# A minibinder against NADPH oxidoreductase

The target is NADPH oxidoreductase from Hexamita inflata.

Target sequence: MGCTTSIYKHPKTLVVLMHPNPDKSVRNKLIIDEISKLDNVTVRTISSTKIDVEAEKKVLLEYQRIVFQYPVQWYNVPGVGKEYLDQVLRKYNLKGKQLIVVNTTGAPKSSYKNPEVITELWNHIVHYCGMILEKTFTLFIDDDVAKIQELKEAINK

Starting binder: GPYLTDEEMAEFRELAQRYFDRLQREREERTSNPELIELNRRLNQVAAIDIIYSPDIPDFYEFLKEELQ

A model of the two together, with the target as the first chain:
Amino acid sequence: MGCTTSIYKHPKTLVVLMHPNPDKSVRNKLIIDEISKLDNVTVRTISSTKIDVEAEKKVLLEYQRIVFQYPVQWYNVPGVGKEYLDQVLRKYNLKGKQLIVVNTTGAPKSSYKNPEVITELWNHIVHYCGMILEKTFTLFIDDDVAKIQELKEAINK
Amino acid sequence: GPYLTDEEMAEFRELAQRYFDRLQREREERTSNPELIELNRRLNQVAAIDIIYSPDIPDFYEFLKEELQ
Repeated sequence: MGCTTSIYKHPKTLVVLMHPNPDKSVRNKLIIDEISKLDNVTVRTISSTKIDVEAEKKVLLEYQRIVFQYPVQWYNVPGVGKEYLDQVLRKYNLKGKQLIVVNTTGAPKSSYKNPEVITELWNHIVHYCGMILEKTFTLFIDDDVAKIQELKEAINK
Repeated sequence: GPYLTDEEMAEFRELAQRYFDRLQREREERTSNPELIELNRRLNQVAAIDIIYSPDIPDFYEFLKEELQ
């Protein structure tokens, strides 16, 4: 248990972009371009299952806020993202941290019967790990730039 | 793509283009800020490219057929 039980303002923020083909990701790259303008953001990209697990565990310890960013594939993280979650995440390196979830879809919100299902798993993960779920952000295929501005404001707080 | 027939994919691409063109026109009617217009144009180009390989395509295709009829 650290020296704080509250949300940090403008905290040092790690964005973990979990994308199997990051060079081909135009929408996820656009989000990264915009949020990287903020002075409290560091970006790390996980694009393969060959992960230096001990290095990634140590990196997580340095940040008060984590952002997991990924394209939604089968309602979930892509396979490289799942490998990161399985191998790197531990309760000791997450407890007390703030979390923002950022993902992108290949279909409009209105084509989903229950779009909240896309992020529901994170409510359970943060409860188990003792994290604070600060915001979930989904950029549906037909959303406009206002969604990215909302995310930037959330991270800039 | 692998979730629709070739004929359905051709129709899907045509409908998707019409849909994104409509969205861009609507956004341009709501604002004259050139930076927001251009950023939205980039988003629309990205969205069209990004949907080719999505497992969401059949649901999106059904949405487009209803929305543009």

All structures and binding effects described here are computed predictions, not measurements.

## Charged contacts and the surface around target Ile141

For the Arg27Asn + Asp50Tyr mutant of the binder, we'd expect much weaker binding than for its parent, the starting design. In the parent, binder Arg27 hydrogen-bonds to the backbone of target Asp142 and Asp143, while binder Asp50 forms a salt bridge with the target's own Arg27. Both binder charges disappear, but the mutant cannot be placed reliably, and either edit could be responsible.

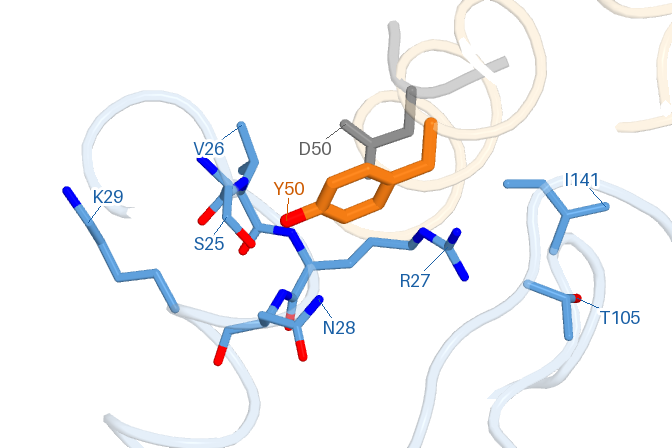
Asp50Tyr is overlaid on the parent's pose near target Val26 and Arg27, with the old side chain gray, the new one orange and target residues blue. Here and below, any dashes link polar atoms that lie close in one sampled model; a bond that most other predictions lack is treated as absent in the text.

Engineered into the parent, Ala47Tyr + Phe60Asp is predicted to loosen binding greatly. Both original side chains rest against target Ile141, and binder Phe60 also covers target Ala107 and Pro108. No dependable pose emerges; tyrosine may crowd this nonpolar patch, or aspartate may bring it an unpaired charge.

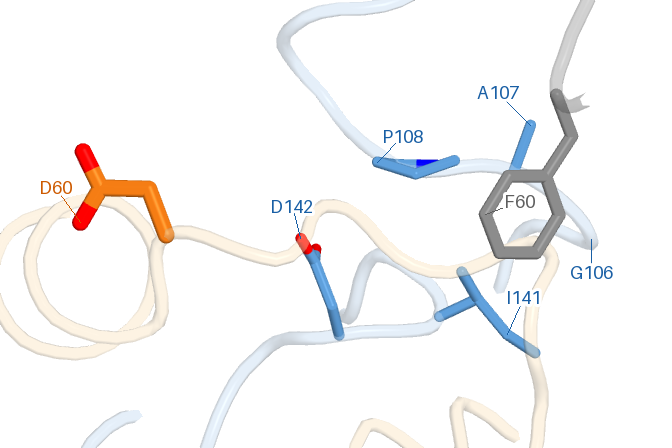
Phe60Asp is overlaid on the parent's pose beside target Ala107, Pro108 and Ile141.

With Asn40Val + Asp50Val, modelled binding suffers badly. In the parent, Asn40 on helix 2 hydrogen-bonds to the backbone of target Val145. A valine side chain can supply neither that bond nor the salt bridge of binder Asp50, a plausible explanation although the mutant's placement is uncertain.

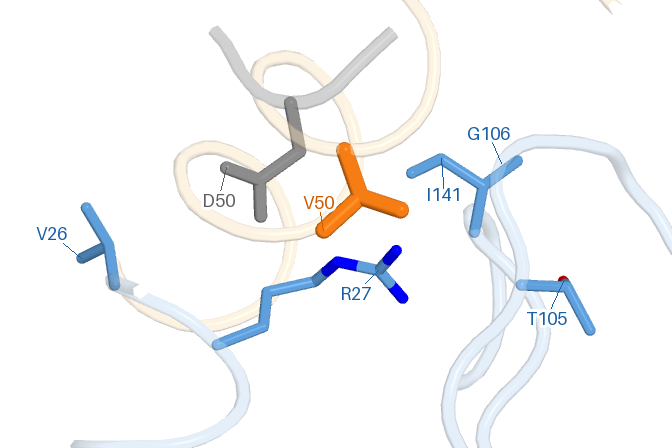
Asp50Val is superimposed on the parent's pose near target Val26 and Arg27.

On this prediction, Arg27Lys + Asp59Glu would make binding weaker. Both charges survive, but lysine may not reproduce arginine's hydrogen bonds to the target backbone. Binder Asp59 only grazes target Ser111, yet without a trustworthy pose its replacement cannot be assumed harmless.

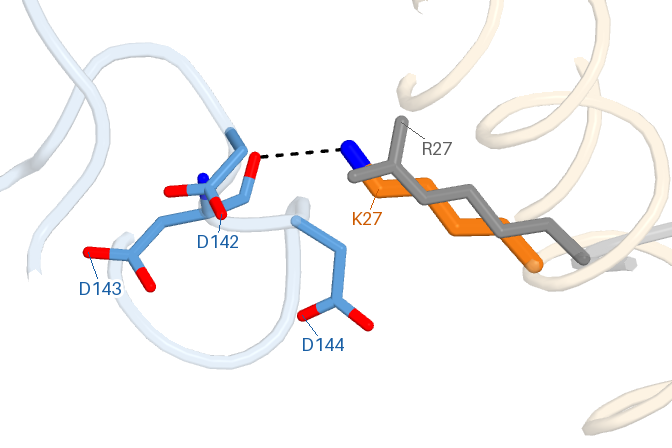
Arg27Lys is shown with target Asp142, Asp143 and Asp144.

For Tyr19Lys + Val46Ile, we'd expect far weaker binding than the parent's. Binder Tyr19 lies against target Asp142 and hydrogen-bonds to it, while binder Val46 meets target Val26 and Arg27. The new contacts are unresolved, but losing the ring or adding bulk at position 46 could outweigh any attraction between lysine and aspartate.

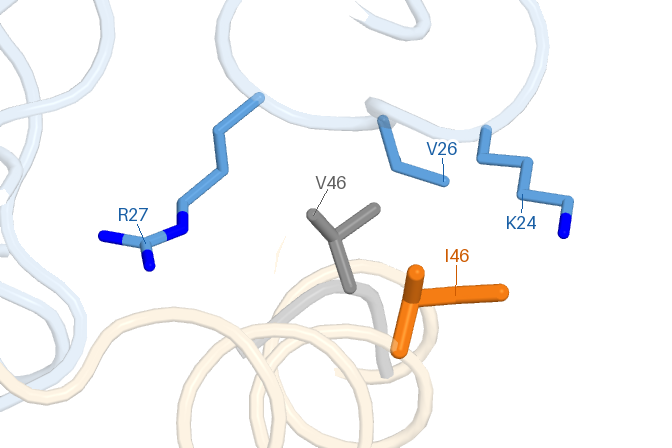
Val46Ile is shown with target Lys24, Val26 and Arg27.

## The target's Gly106 loop and the face of binder helix 2

Introduced into the parent, Ile51Val + Asp56Glu tightens predicted binding, and this mutant becomes the parent. Binder Val51 touches target Ile141 as isoleucine does. Binder Glu56, on helix 3, retains aspartate's hydrogen bonds to target Tyr112 and the backbone of target Gly106. Its longer reach may ease their geometry, but the unchanged partners do not explain the gain.

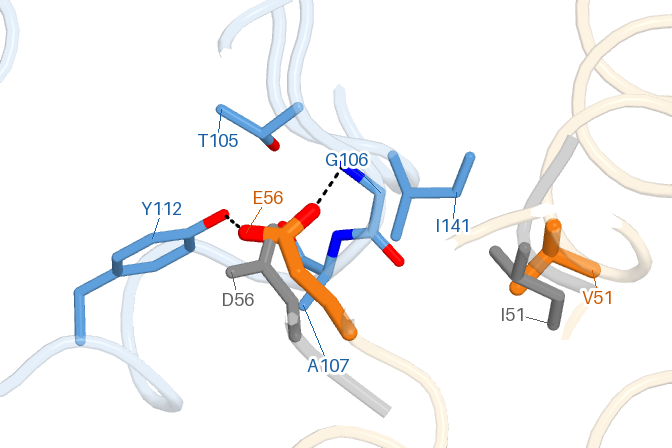
Ile51Val and Asp56Glu are shown with target Gly106, Ala107, Tyr112 and Ile141.

With Leu39Phe + Ala47Gly, computed binding suffers. Binder Leu39 spans target Leu30, Glu34 and Val145, whereas phenylalanine reaches only the last of these. Glycine at 47 gives up the methyl group that meets target Ile141. New polar contacts to target Asp144 appear elsewhere, but apparently do not repay the lost packing.

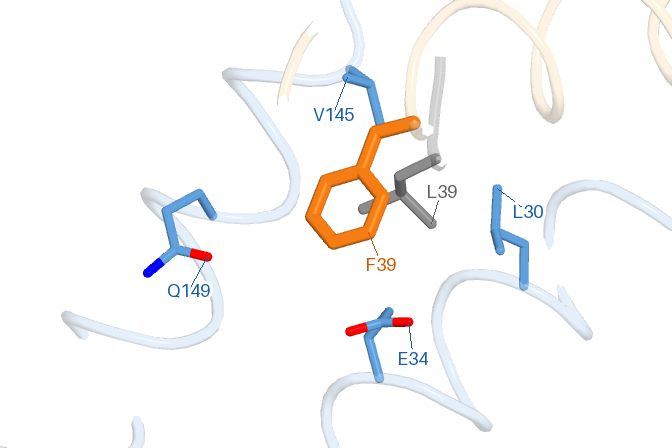
Leu39Phe is shown with target Leu30, Glu34 and Val145.

As modelled, Asn40Ile + Asp50Tyr would make binding much weaker. In this parent, binder Asp50 hydrogen-bonds to the backbone of target Val26 and Arg27 in addition to its salt bridge. The mutant has no reliable pose, perhaps because it removes both that carboxylate and the amide that holds target Val145.

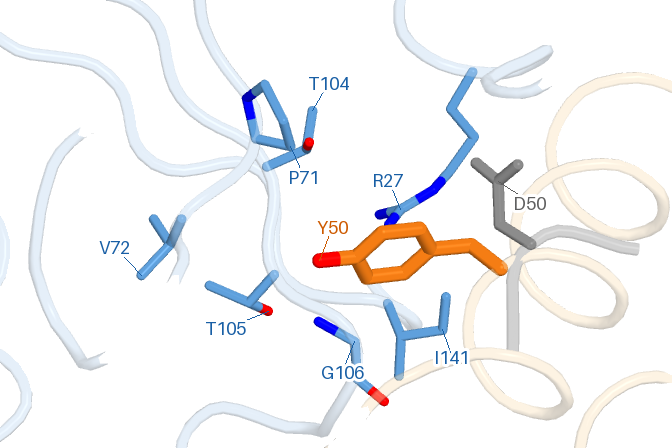
Asp50Tyr is overlaid on the parent's pose near target Arg27, Thr105 and Ile141.

For Arg27Ser + Val46Ala, we'd expect stronger binding than the parent's, and both edits carry forward. Binder Ser27 gives up arginine's hydrogen bonds and makes no lasting target contact, while binder Ala46 still touches target Val26 and Arg27. Binder Asp50 now also rests on target Val26, and binder Arg42 gains a salt bridge to target Glu34. The smaller alanine may let helix 2 settle better, though its effect is not isolated.

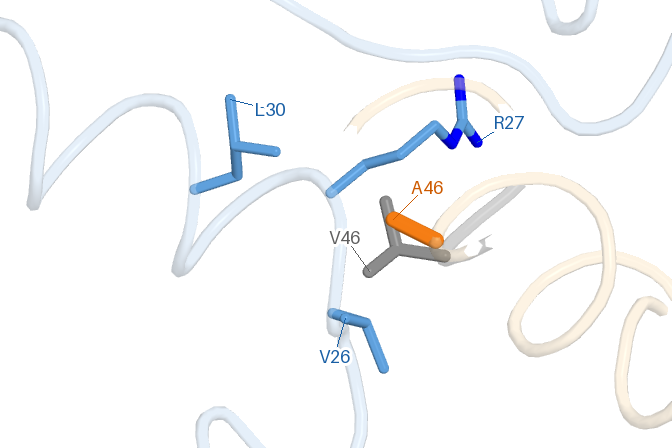
Val46Ala is shown with target Val26, Arg27 and Leu30.

Built into the parent, Asn40Lys + Ala47His is predicted to loosen binding sharply. Binder Lys40 trades the hydrogen bond to target Val145 for a salt bridge with target Asp144. Where alanine touches only target Ile141, histidine also reaches target Arg27 and Leu139 and bonds to the backbone of target Ile141 and Asp143. These extra contacts do not explain the loss; burying polar groups may cost more than they return.

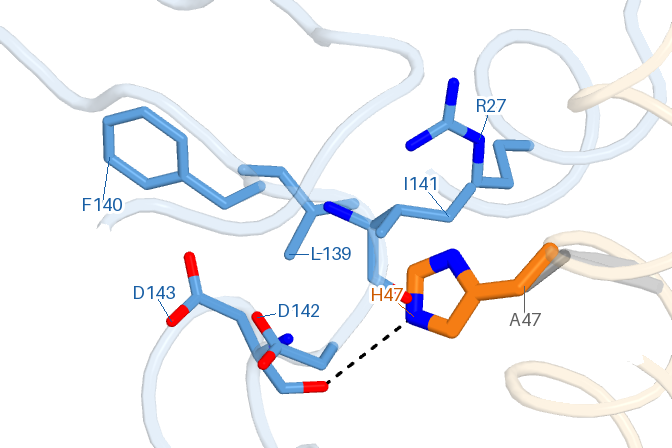
Ala47His is shown with target Arg27, Leu139, Ile141 and Asp143.

In the case of Glu56Asp + Phe60Tyr, predicted binding suffers heavily. Binder Glu56 hydrogen-bonds to target Tyr112 and the backbone of target Gly106 and Ala107, whereas aspartate here merely touches that alanine. Binder Tyr60 keeps the ring's contacts with target Pro108 and Ile141. Since Asp56 does form hydrogen bonds in the starting binder, length alone seems an incomplete explanation, and the added hydroxyl may contribute.

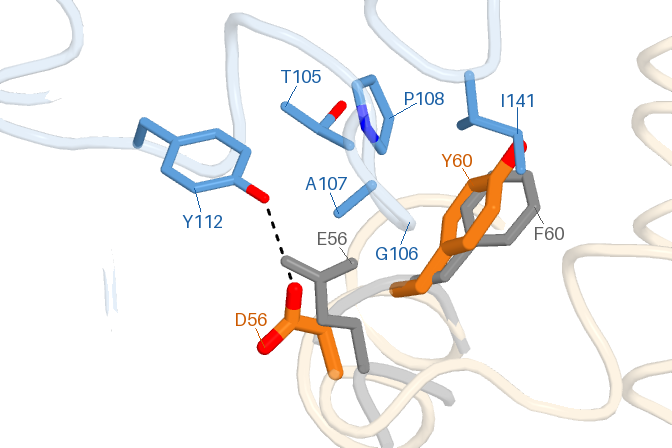
Glu56Asp and Phe60Tyr are shown with target Gly106, Ala107, Pro108, Tyr112 and Ile141.

## The target's acidic loop and neighbouring helices

On this prediction, Ser27Phe + Leu36Tyr would make binding stronger, so the mutant becomes the parent. Binder Phe27 lies against target Asp144 and Val145, where serine has no steady partner. Binder Tyr36 retains leucine's contact with target Gln149, and the salt bridge from binder Arg42 is lost. Broader surface coverage by one or both rings may account for the gain.

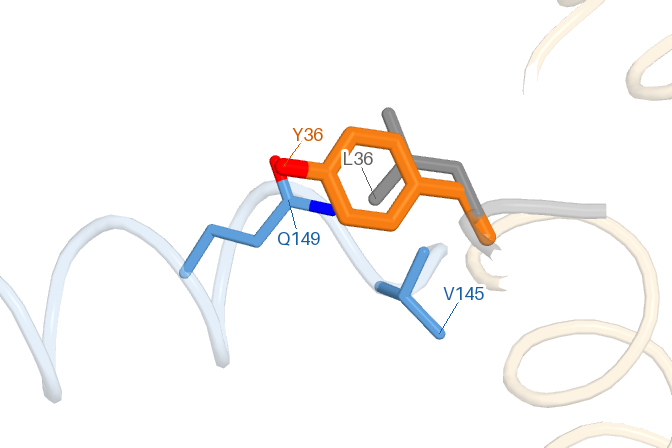
Leu36Tyr is shown with target Val145 and Gln149.

For Asp50Asn + Asp59Asn, we'd expect binding to be far weaker than the parent's. The pose shifts, and binder Asn50 only brushes target Lys24, without aspartate's salt bridge or backbone hydrogen bonds. Binder Leu43 and Ala46 also lose contact with target Arg27. Position 59 gives up just a glancing contact with target Ser111, so the missing charge at 50 is the likelier cause.

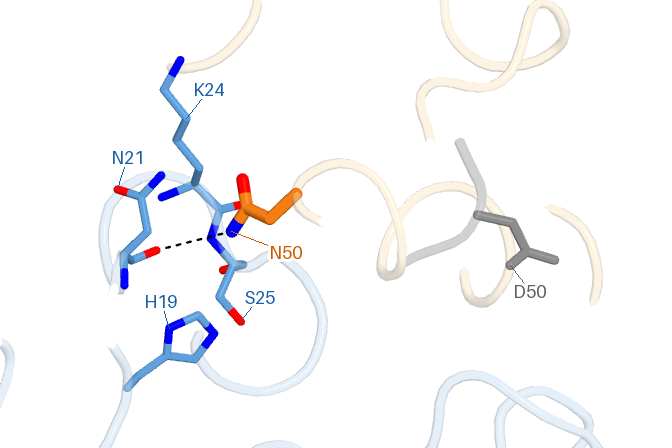
Asp50Asn is shown near target Lys24 and Ser25, with the parent overlaid on the mutant's pose.

Engineered into the parent, Phe27Arg + Ser54Ile greatly loosens modelled binding. Arginine exchanges the ring's packing for a salt bridge to target Asp144 and hydrogen bonds to the backbone of target Asp142 and Asp143. In a binder loop, Ile54 presses on target Gly106, which serine scarcely reaches, and binder Glu56 loses its packing against target Ala107. Either site could carry the penalty.

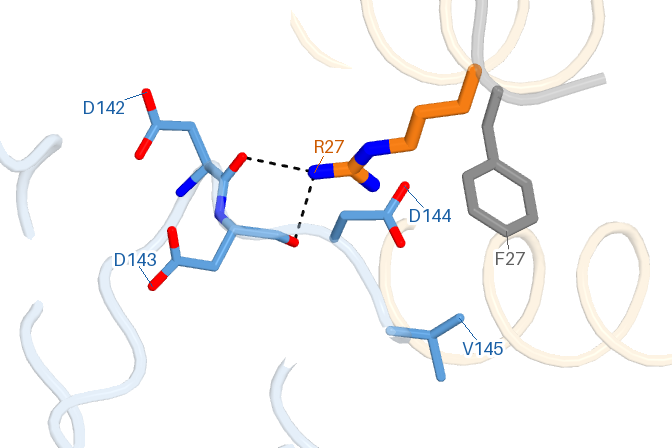
Phe27Arg is shown with target Asp142, Asp143, Asp144 and Val145.

With Leu43Arg + Glu56Val, expected binding suffers severely. Binder Leu43 nestles among target Arg27, Asp144, Val145 and Ile148, where a long, charged side chain may fit poorly. Valine at 56 cannot make glutamate's side-chain hydrogen bonds. Both explanations are tentative, as the mutant finds no convincing pose.

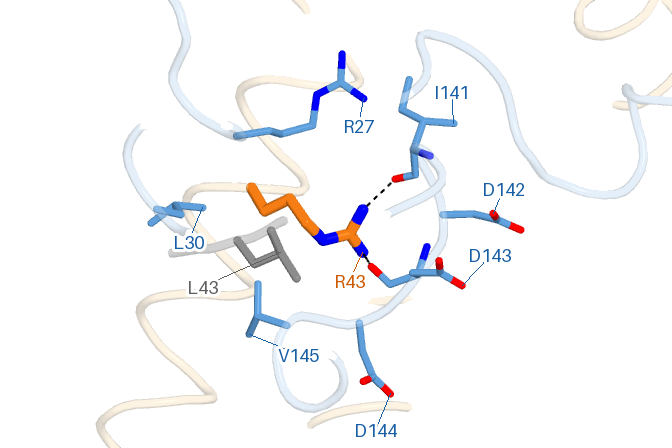
Leu43Arg is shown with target Arg27, Leu30, Asp144 and Val145.

As computed, Phe20Ile + Ala46Lys would make binding much weaker. Binder Phe20 reaches target Ile141, which isoleucine may miss, and lysine at 46 would bring bulk and positive charge near target Arg27. The mutant's own contacts remain uncertain.

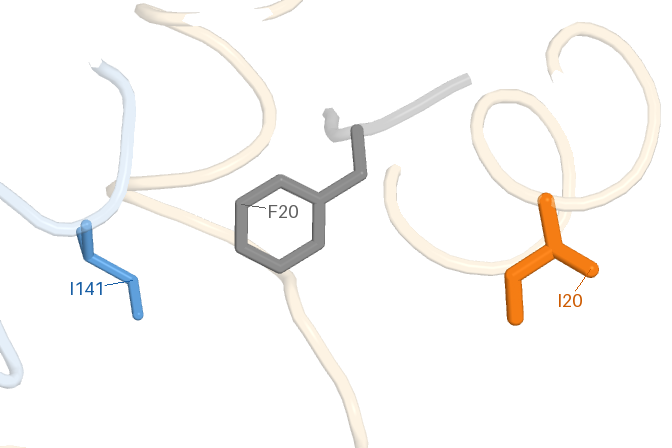
Phe20Ile is superimposed on the parent's pose beside target Ile141.

## The interface as a whole

The best design carries Arg27Phe + Leu36Tyr + Val46Ala + Ile51Val + Asp56Glu relative to the start. It is predicted to bind far more strongly, with a confidently modelled interface.

Its sequence: GPYLTDEEMAEFRELAQRYFDRLQREFEERTSNPEYIELNRRLNQAAAIDVIYSPEIPDFYEFLKEELQ

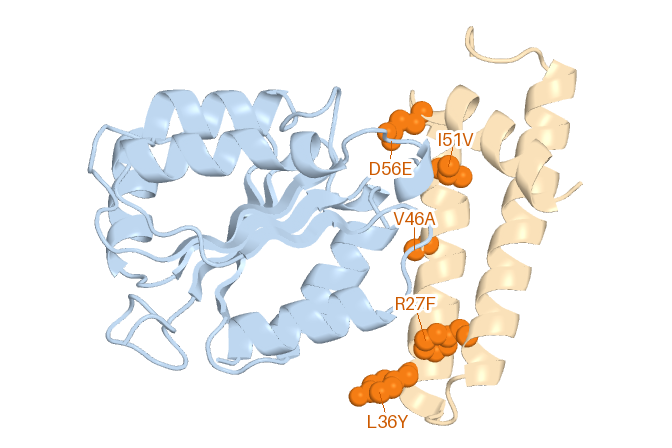
The final complex is shown with the target pale blue, the binder pale orange and the side chains that differ from the start as orange spheres.

The predictions favor two acidic anchors on the binder: Asp50 against target Arg27 and its adjoining backbone, and Glu56 against the target's Gly106 loop and Tyr112. They also favor nonpolar cover for target Ile141 from binder Phe20, Ala47, Val51 and Phe60, with leucines at 39 and 43 against target Val145. Binder Tyr19 and Asn40 supply hydrogen bonds, and binder Arg30 pairs with target Asp144. The preferred combination has a small side chain at 46 and aromatic rings at 27 and 36.

The changes to avoid, on these predictions, are neutralizing position 50, enlarging 46 or 47, and putting charge at 43 or 60. Extra salt bridges to the target's acidic loop do not guarantee a gain. Because every mutant carries two edits, these preferences are inferred from pairs and are not established for single residues.